A nanobody against aspartate 1-decarboxylase

A glutamate on a helix of aspartate 1-decarboxylase marked this site, offering a charged hydrogen-bond partner among prolines, alanines and other nonpolar residues. Every structure here, and every gain, loss or tie in binding, was computed rather than measured.

Target: MRLKILRAKLHQATVTHAALNYHGSLTIDPELMAAVGLHPYEAVTVGNAATGLRGETYVIPGVPGQGQIELNGAMARLGTVGDRLIIMAFADLEPQELPGFKPRVVILDQHNRILEVIDSPPIERAWVDQTPLVDSLGLPSH

Starting nanobody: QVQLQESGGGLVQAGGSLRLSCAASGNTSRLYLLGWYRQAPGKEREFVAAITRGGETLYADSVKGRFTISRDNAKNTVYLQMNSLKPEDTAVYYCASKVFGYWGQGTQVTVSS

Computed backbone of the complex, before any changes:
């Protein structure tokens, strides 16, 4: 039995280009790919935070340092330049691979620079040792 | 904070070689990829080569086959071996992690014909 576990997330990636006349894919800056451990051709799930639309595609590397987040081909129907995306990859893990596993998650600013690297606890500690679900004043977060 | 320090630039004849170094210090755990960029006078800064922490390499087409990037993770140092240098390789070379905004001061490479 394998469990599908979040492995990588780029949170609030800003679309920099969208073009229908290419092969369906998602172009990502290679430095952002490296930060979360995405590989060329890896399958990703993409959600548009503004519209709730979701799609699945594969990743291709762009040019390092350009901040590229490009919706190619049919993926261009998912959103437009300036939209904020959630880009996720999942690993299929056997139960014996779960100890010590943690996702690699970064939060991006509007220029696709890394605003924050999330220090996720490993799975066995995530039951009790979490980033607060509330803000610093104790109010619930989403 | 991360500090990046380039070295190894200089003057060389066309066809010659240089080896650039980029030493990283400070909180280097966030350096998932380090890249070399260059800026010739009057031109925009352009990508040259990059290496991930895991050793995956990327090259601009203009340098592929002539330049080799490598790293020593124990020393937090990235190297750019530049062979078969051409006058058009003349530029200030910068070491960077652009997604975090970390840049070195640059090292001048001048290739005379």
């Amino acid at each position: 039995m394998r469990l599908k576990i979040l492995r990588a997330k780029l949170h609030q990636a800003t679309v920099t280009h969208a073009a229908l006349n290419y092969h369906g894919s998602l172009t990502i800056d290679p430095e952002l790919m490296a930060a979360v451990g995405l590989h060329p051709y890896e399958a990703v799930t993409v959600g548009n935070a503004a519209t709730g639309l979701r799609g699945e595609t594969y990743v291709i590397p762009g040019v390092p340092g350009q901040g590229q987040i490009e919706l190619n081909g049919a993926m261009a129907r998912l959103g437009t330049v300036g939209d904020r995306l959630i880009i996720m990859a999942f690993a299929d893990l056997e139960p014996q691979e779960l100890p010590g596993f943690k996702p690699r998650v970064v939060i991006l600013d509007q220029h696709n620079r890394i605003l924050e690297v999330i220090d996720s606890p490993p799975i066995e500690r995530a039951w009790v040792d979490q980033t607060p679900l509330v803000d610093s004043l104790g109010l619930p977060s989403h | 904070q991360v500090q990046l320090q380039e070295s190894g630039g200089g003057l060389v004849q066309a066809g010659g070689s240089l080896r650039l170094s980029c030493a990283a210090s400070g909180n280097t755990s966030r350096l998932y990829l380090l890249g070399w960029y260059r800026q010739a006078p009057g031109k925009e800064r352009e990508f040259v080569a990059a290496i991930t922490r895991g050793g995956e390499t990327l090259y601009a087409d203009s340098v592929k086959g002539r330049f080799t990037i490598s790293r020593d993770n124990a020393k937090n140092t990235v190297y750019l071996q530049m062979n078969s240098l051409k006058p058009e390789d003349t530029a200030v070379y910068y070491c960077a992690s652009k997604v975090f905004g970390y840049w070195g001061q640059g090292t001048q490479v001048t290739v005379s014909s």

Numbering runs sequentially along each chain, without an antibody scheme. Each round changed the parent, meaning the best binder so far.

Round 1. R30->F and Y32->S altered CDR1, where the arginine grazed target V117 and the tyrosine lay against target A34 and A35. Predicted affinity fell below the parent's, and the pair was dropped. The variant could not be placed reliably, and neither change could be blamed separately.

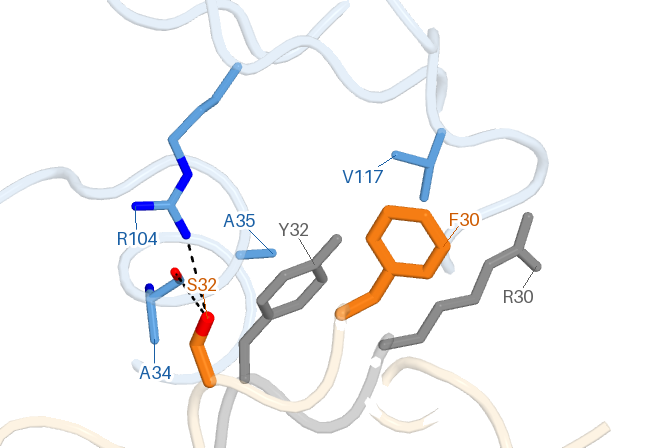
R30->F and Y32->S near target A34, A35, R104 and V117, with old side chains gray, new ones orange and target residues blue. Only one of the repeated predictions is pictured each time, with dashes for its possible hydrogen bonds; the text goes by what most predictions agree on, which may be fewer bonds.

Round 2. K98->I replaced a CDR3 lysine that touched target G65 and hydrogen-bonded to its backbone, while the lysine's own backbone bonded to target E31. All told, the variant was predicted to bind far more strongly, and it became the parent. I98 lost the G65 bond but kept that contact and the E31 bond, adding a backbone bond to target R113. Framework Y37 also settled against target P64. A less flexible, uncharged side chain may have steadied the loop.

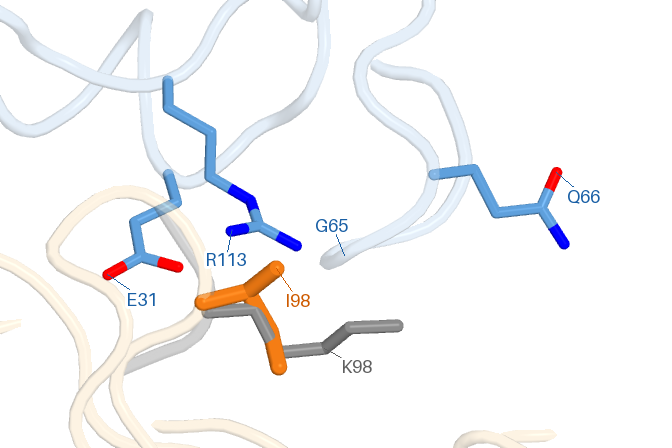
K98->I beside target E31, G65, Q66 and R113.

Round 3. Y32->K replaced the ring resting on target A34 and A35. Bearing this change, the binder was expected to bind less strongly, so the parent stayed. Lysine still reached both alanines but brought its positive charge near target R104, a possible source of repulsion.

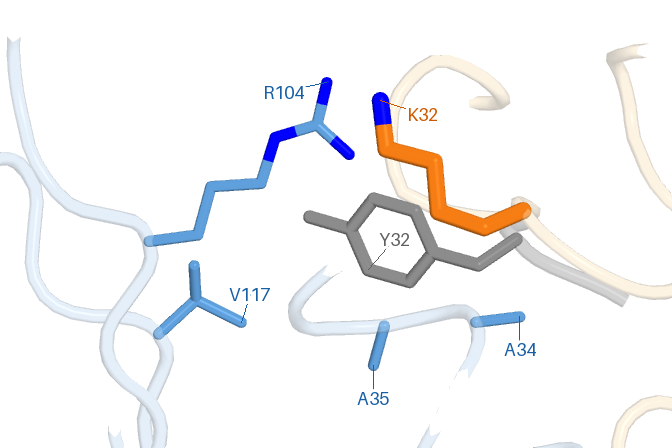
Y32->K with target A34, A35, R104 and V117.

Round 4. L58->P changed the CDR2 leucine that leaned on target P30. With proline, predicted binding weakened greatly, and the change was discarded. No dependable pose emerged. Proline has little reach and lacks a backbone NH, so it may have lost the contact or distorted the binder.

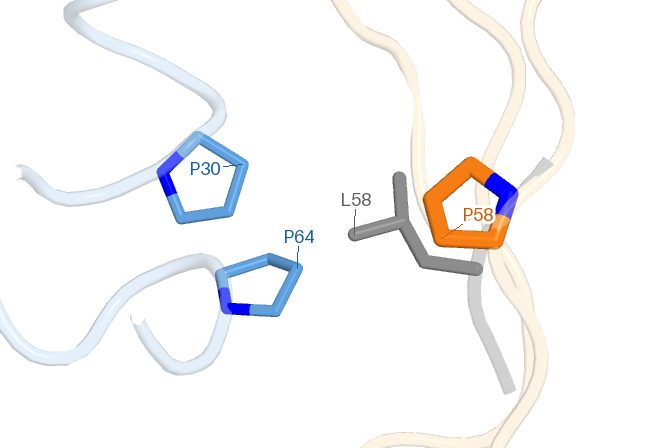
L58->P near target P30 and P64.

Round 5. L58->Y put an aromatic ring in place of that same leucine against target P30. The variant showed improved predicted binding and became the parent. Y58 touched both P30 and P64 of the target. Aromatic faces stack well on proline rings, and spanning the pair probably helped.

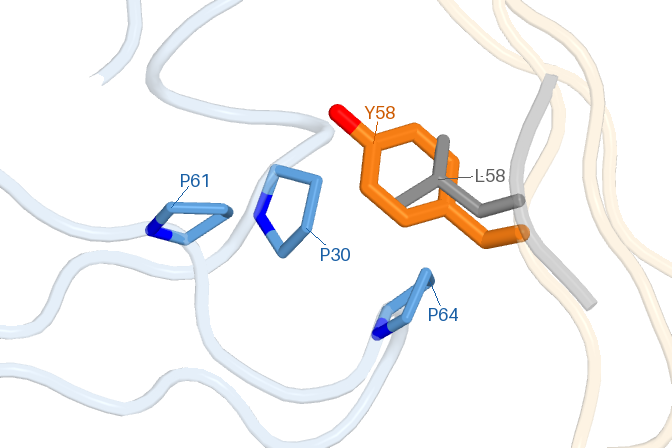
L58->Y among target P30, P61 and P64.

Round 6. R30->M came with V99->L. R30 now rested on target V117, while V99 in CDR3 touched target E31, L32 and I114 and made backbone hydrogen bonds to E31 and I114. Predicted affinity fell far below the parent's, and the pair was rejected. The pose was uncertain, and this round alone could not separate the changes.

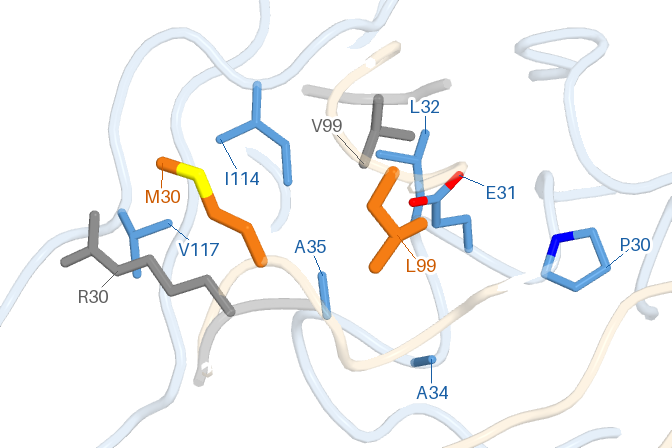
R30->M and V99->L, laid onto the parent's pose, near target E31, L32, I114 and V117.

Round 7. R30->A shortened the side chain lying against target V117 to a methyl group. All told, the variant was predicted to bind far more weakly and was set aside. It had no reliable placement. Some feature of arginine, perhaps its reach together with its charged tip, seemed to matter.

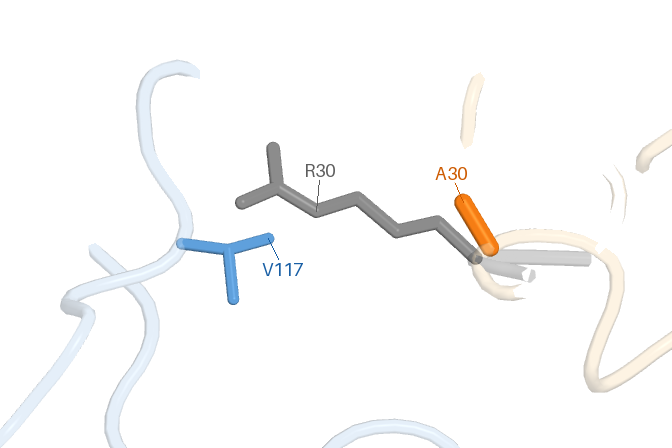
R30->A overlaid on the parent's pose beside target V117.

Round 8. T52->I changed a CDR2 threonine that only brushed target A34, and S97->K replaced a CDR3 serine hydrogen-bonded to target E31. Bearing both, the binder was expected to bind much less strongly, and neither was kept. Its position was unresolved. Lysine can pair with glutamate but may have been too long here, although T52->I could also have been responsible.

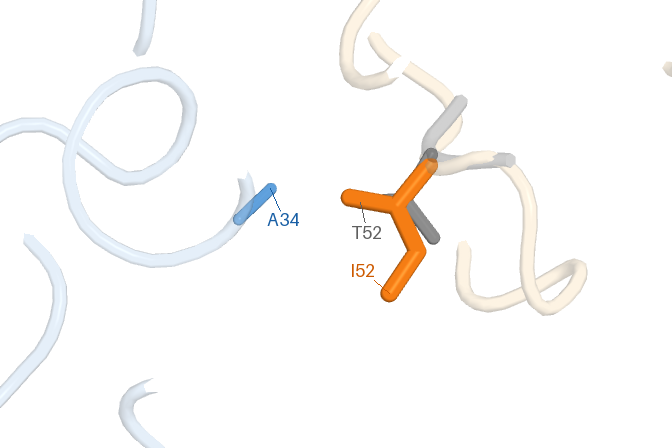
T52->I overlaid on the parent's pose beside target A34.

Round 9. F100->W enlarged the CDR3 ring that lay on target I114 and V117. With tryptophan, modelled binding weakened sharply, and the parent stood. No trustworthy pose was found; the larger ring may not have fitted this nonpolar patch.

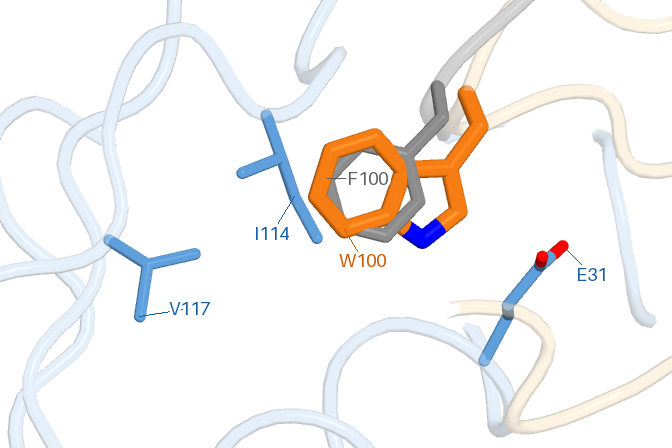
F100->W with target E31, I114 and V117.

Round 10. Y32->K again replaced the tyrosine on target A34 and A35, now in the parent carrying Y58. The variant showed greatly reduced predicted binding and was dropped. This time it could not be positioned with confidence, leaving no contacts to explain the steeper loss.

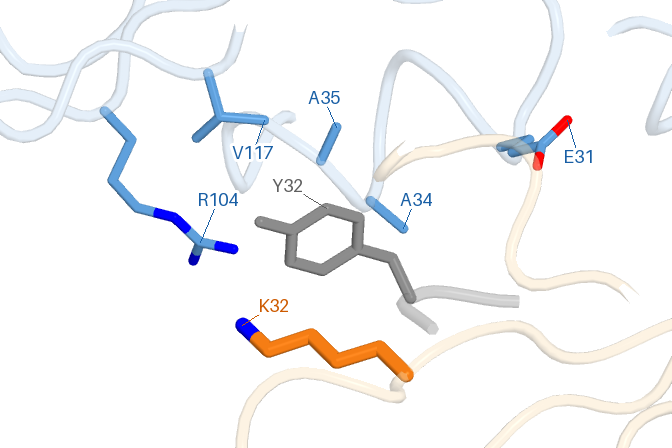
Y32->K near target E31, A34, A35, R104 and V117.

Round 11. R30->F, alone this time, replaced the arginine touching target V117. Predicted affinity dropped far below the parent's, so R30 stayed. The pose was unreliable. Phenylalanine ordinarily suits a valine neighbor, which suggested that arginine supplied more than nonpolar contact.

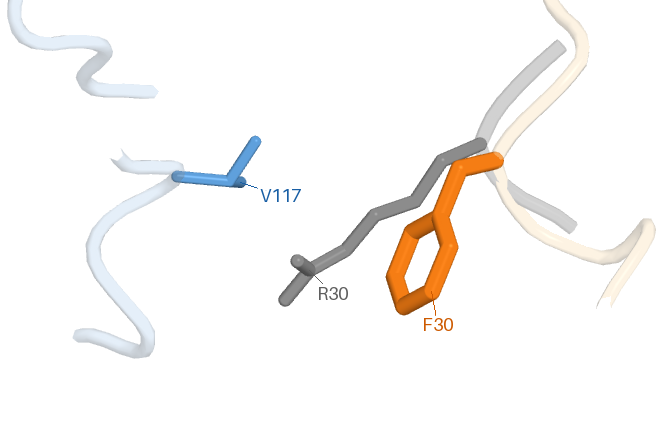
R30->F laid onto the parent's pose next to target V117.

Round 12. R30->Q and L33->N changed the CDR1 residues resting, respectively, on target V117 and on target P30 and E31. All told, the variant was predicted to bind far more weakly and was discarded. It lacked a credible pose. Polar asparagine may have covered the proline poorly, but losing arginine could have sufficed.

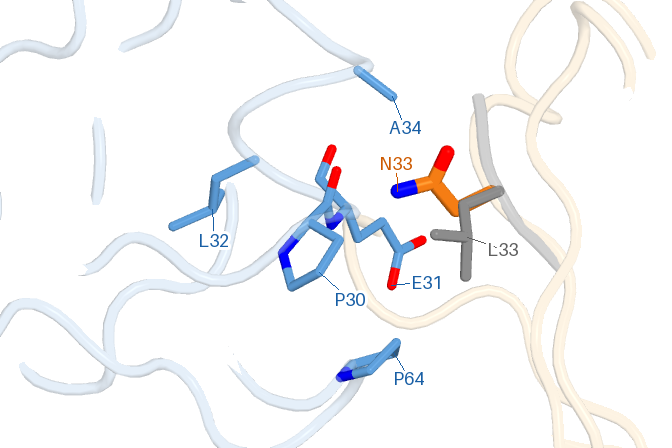
L33->N overlaid on the parent's pose near target P30, E31 and P64.

Round 13. Y32->I offered a branched aliphatic side chain where tyrosine met target A34 and A35. Bearing isoleucine, the binder was expected to bind much less strongly, and the parent was retained. No firm placement resulted, so hydrophobicity alone seemed insufficient here.

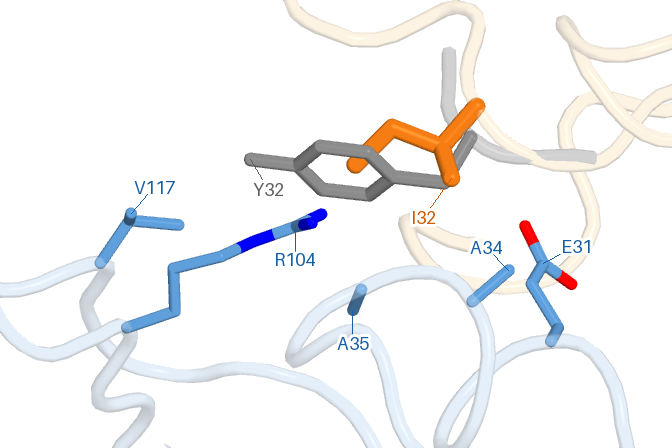
Y32->I laid onto the parent's pose near target A34, A35 and R104.

Round 14. Y32->R and L33->P changed neighbors that covered target A34 and A35, and target P30 and E31, respectively. With the pair, predicted binding weakened greatly, and both were dropped. The complex was poorly defined. Repulsion from target R104 or a proline-distorted loop were possible causes, neither tested separately.

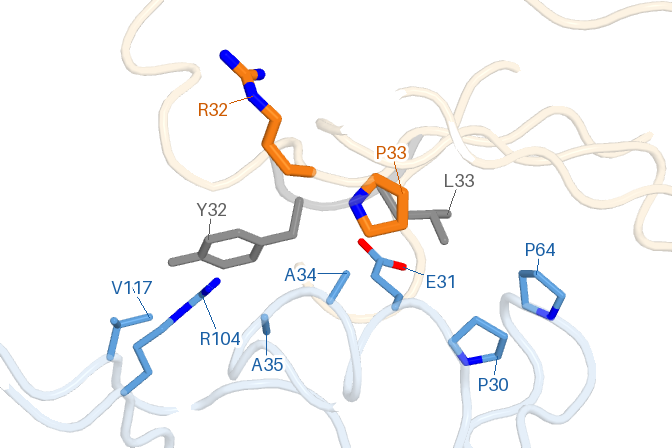
Y32->R and L33->P overlaid on the parent's pose near target P30, E31, A34, A35 and R104.

Round 15. V99->L, now alone, lengthened the residue that touched target E31, L32 and I114. The variant showed improved predicted binding and became the parent. L99 kept those contacts and its backbone bonds, and also reached target D29 and G67, probably filling the space better. Binder T52 gained contact with target A34, and binder Y58 with target P61. In hindsight, round 6 pointed to R30->M, alone or in combination, as the trouble.

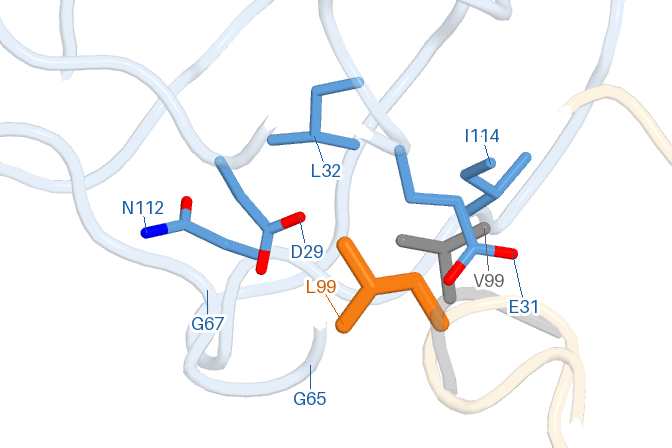
V99->L among target D29, E31, L32, G67 and I114.

Round 16. Y32->K replaced the tyrosine over target A34 and A35 in the parent carrying L99. Predicted affinity fell far below that parent's, and the change was rejected. As in round 10, no reliable pose was available to interpret.

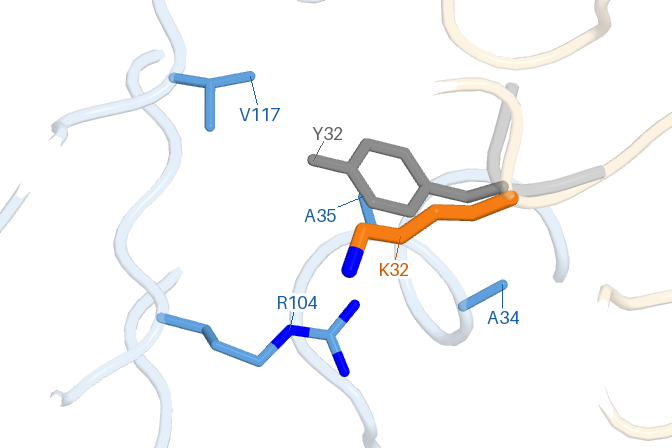
Y32->K laid onto the parent's pose near target A34, A35, R104 and V117.

Round 17. Y32->A removed the ring that covered target A34 and A35. All told, the variant was predicted to bind far more weakly and was not kept. Its placement was uncertain; a methyl group was perhaps too short to reach the helix.

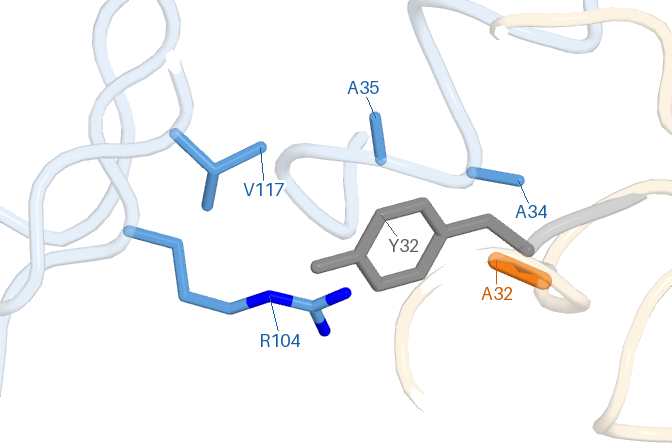
Y32->A overlaid on the parent's pose near target A34, A35, R104 and V117.

Round 18. Y32->K came with I98->V. The tyrosine lay on target A34 and A35, while the isoleucine touched target G65 and bonded through its backbone to target E31. Bearing both changes, the binder was predicted to bind more strongly, and it became the parent. Both positions kept their contacts, K32 sat near the like charge of target R104, and binder T52 lost its contact with target A34. Since Y32->K alone had fared badly on the same parent, V98 apparently altered its effect, but I98->V was never tried alone. The contacts did not explain the gain.

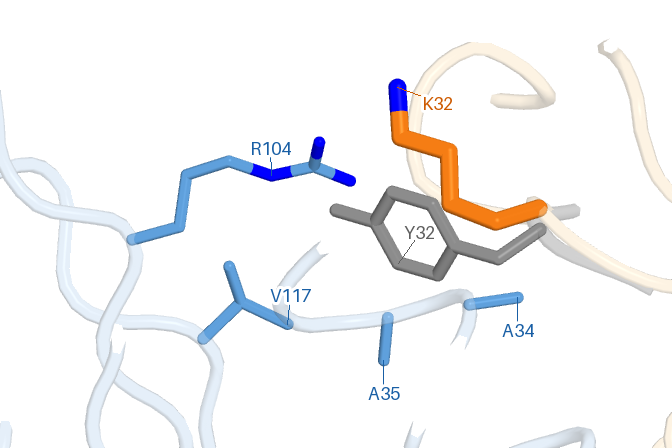
Y32->K beside target A34, A35, R104 and V117.

The best design came from round 18 and carried Y32->K, L58->Y, K98->V and V99->L relative to the start. Its predicted binding was far better than the starting design's, with a confidently modelled interface.

Final nanobody: QVQLQESGGGLVQAGGSLRLSCAASGNTSRLKLLGWYRQAPGKEREFVAAITRGGETYYADSVKGRFTISRDNAKNTVYLQMNSLKPEDTAVYYCASVLFGYWGQGTQVTVSS

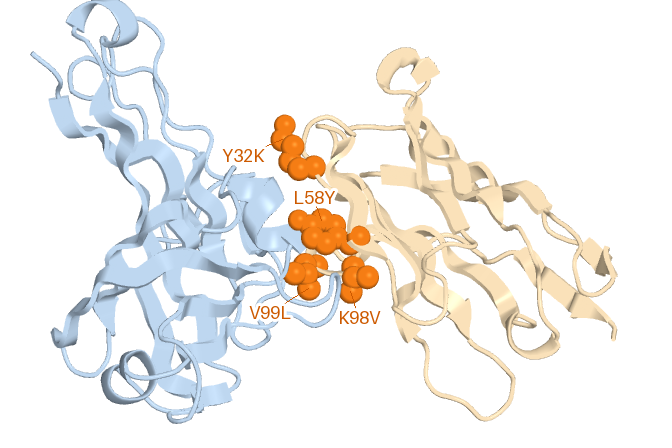
The final complex, with the target pale blue, the binder pale orange and side chains that differ from the start as orange spheres.

For this target, the predictions favored a CDR3 anchored on target E31 through binder S97 and the backbone at 98 and 99, with a further backbone bond to target I114. They favored a branched nonpolar residue at binder 98, leucine at 99, and phenylalanine at 100 against target I114 and V117. The target's prolines suited rings and nonpolar side chains: binder Y58 spanned P30, P61 and P64, binder L33 covered P30, and framework Y37 and F47 met P64.

The predictions also favored keeping binder R30, since every variant lacking it fared worse. Binder position 32, over target A34 and A35, was best left as tyrosine unless lysine came with V98. They disfavored proline at 58 and tryptophan at 100, while the case against changing binder 33, 52 or 97 rested only on paired changes.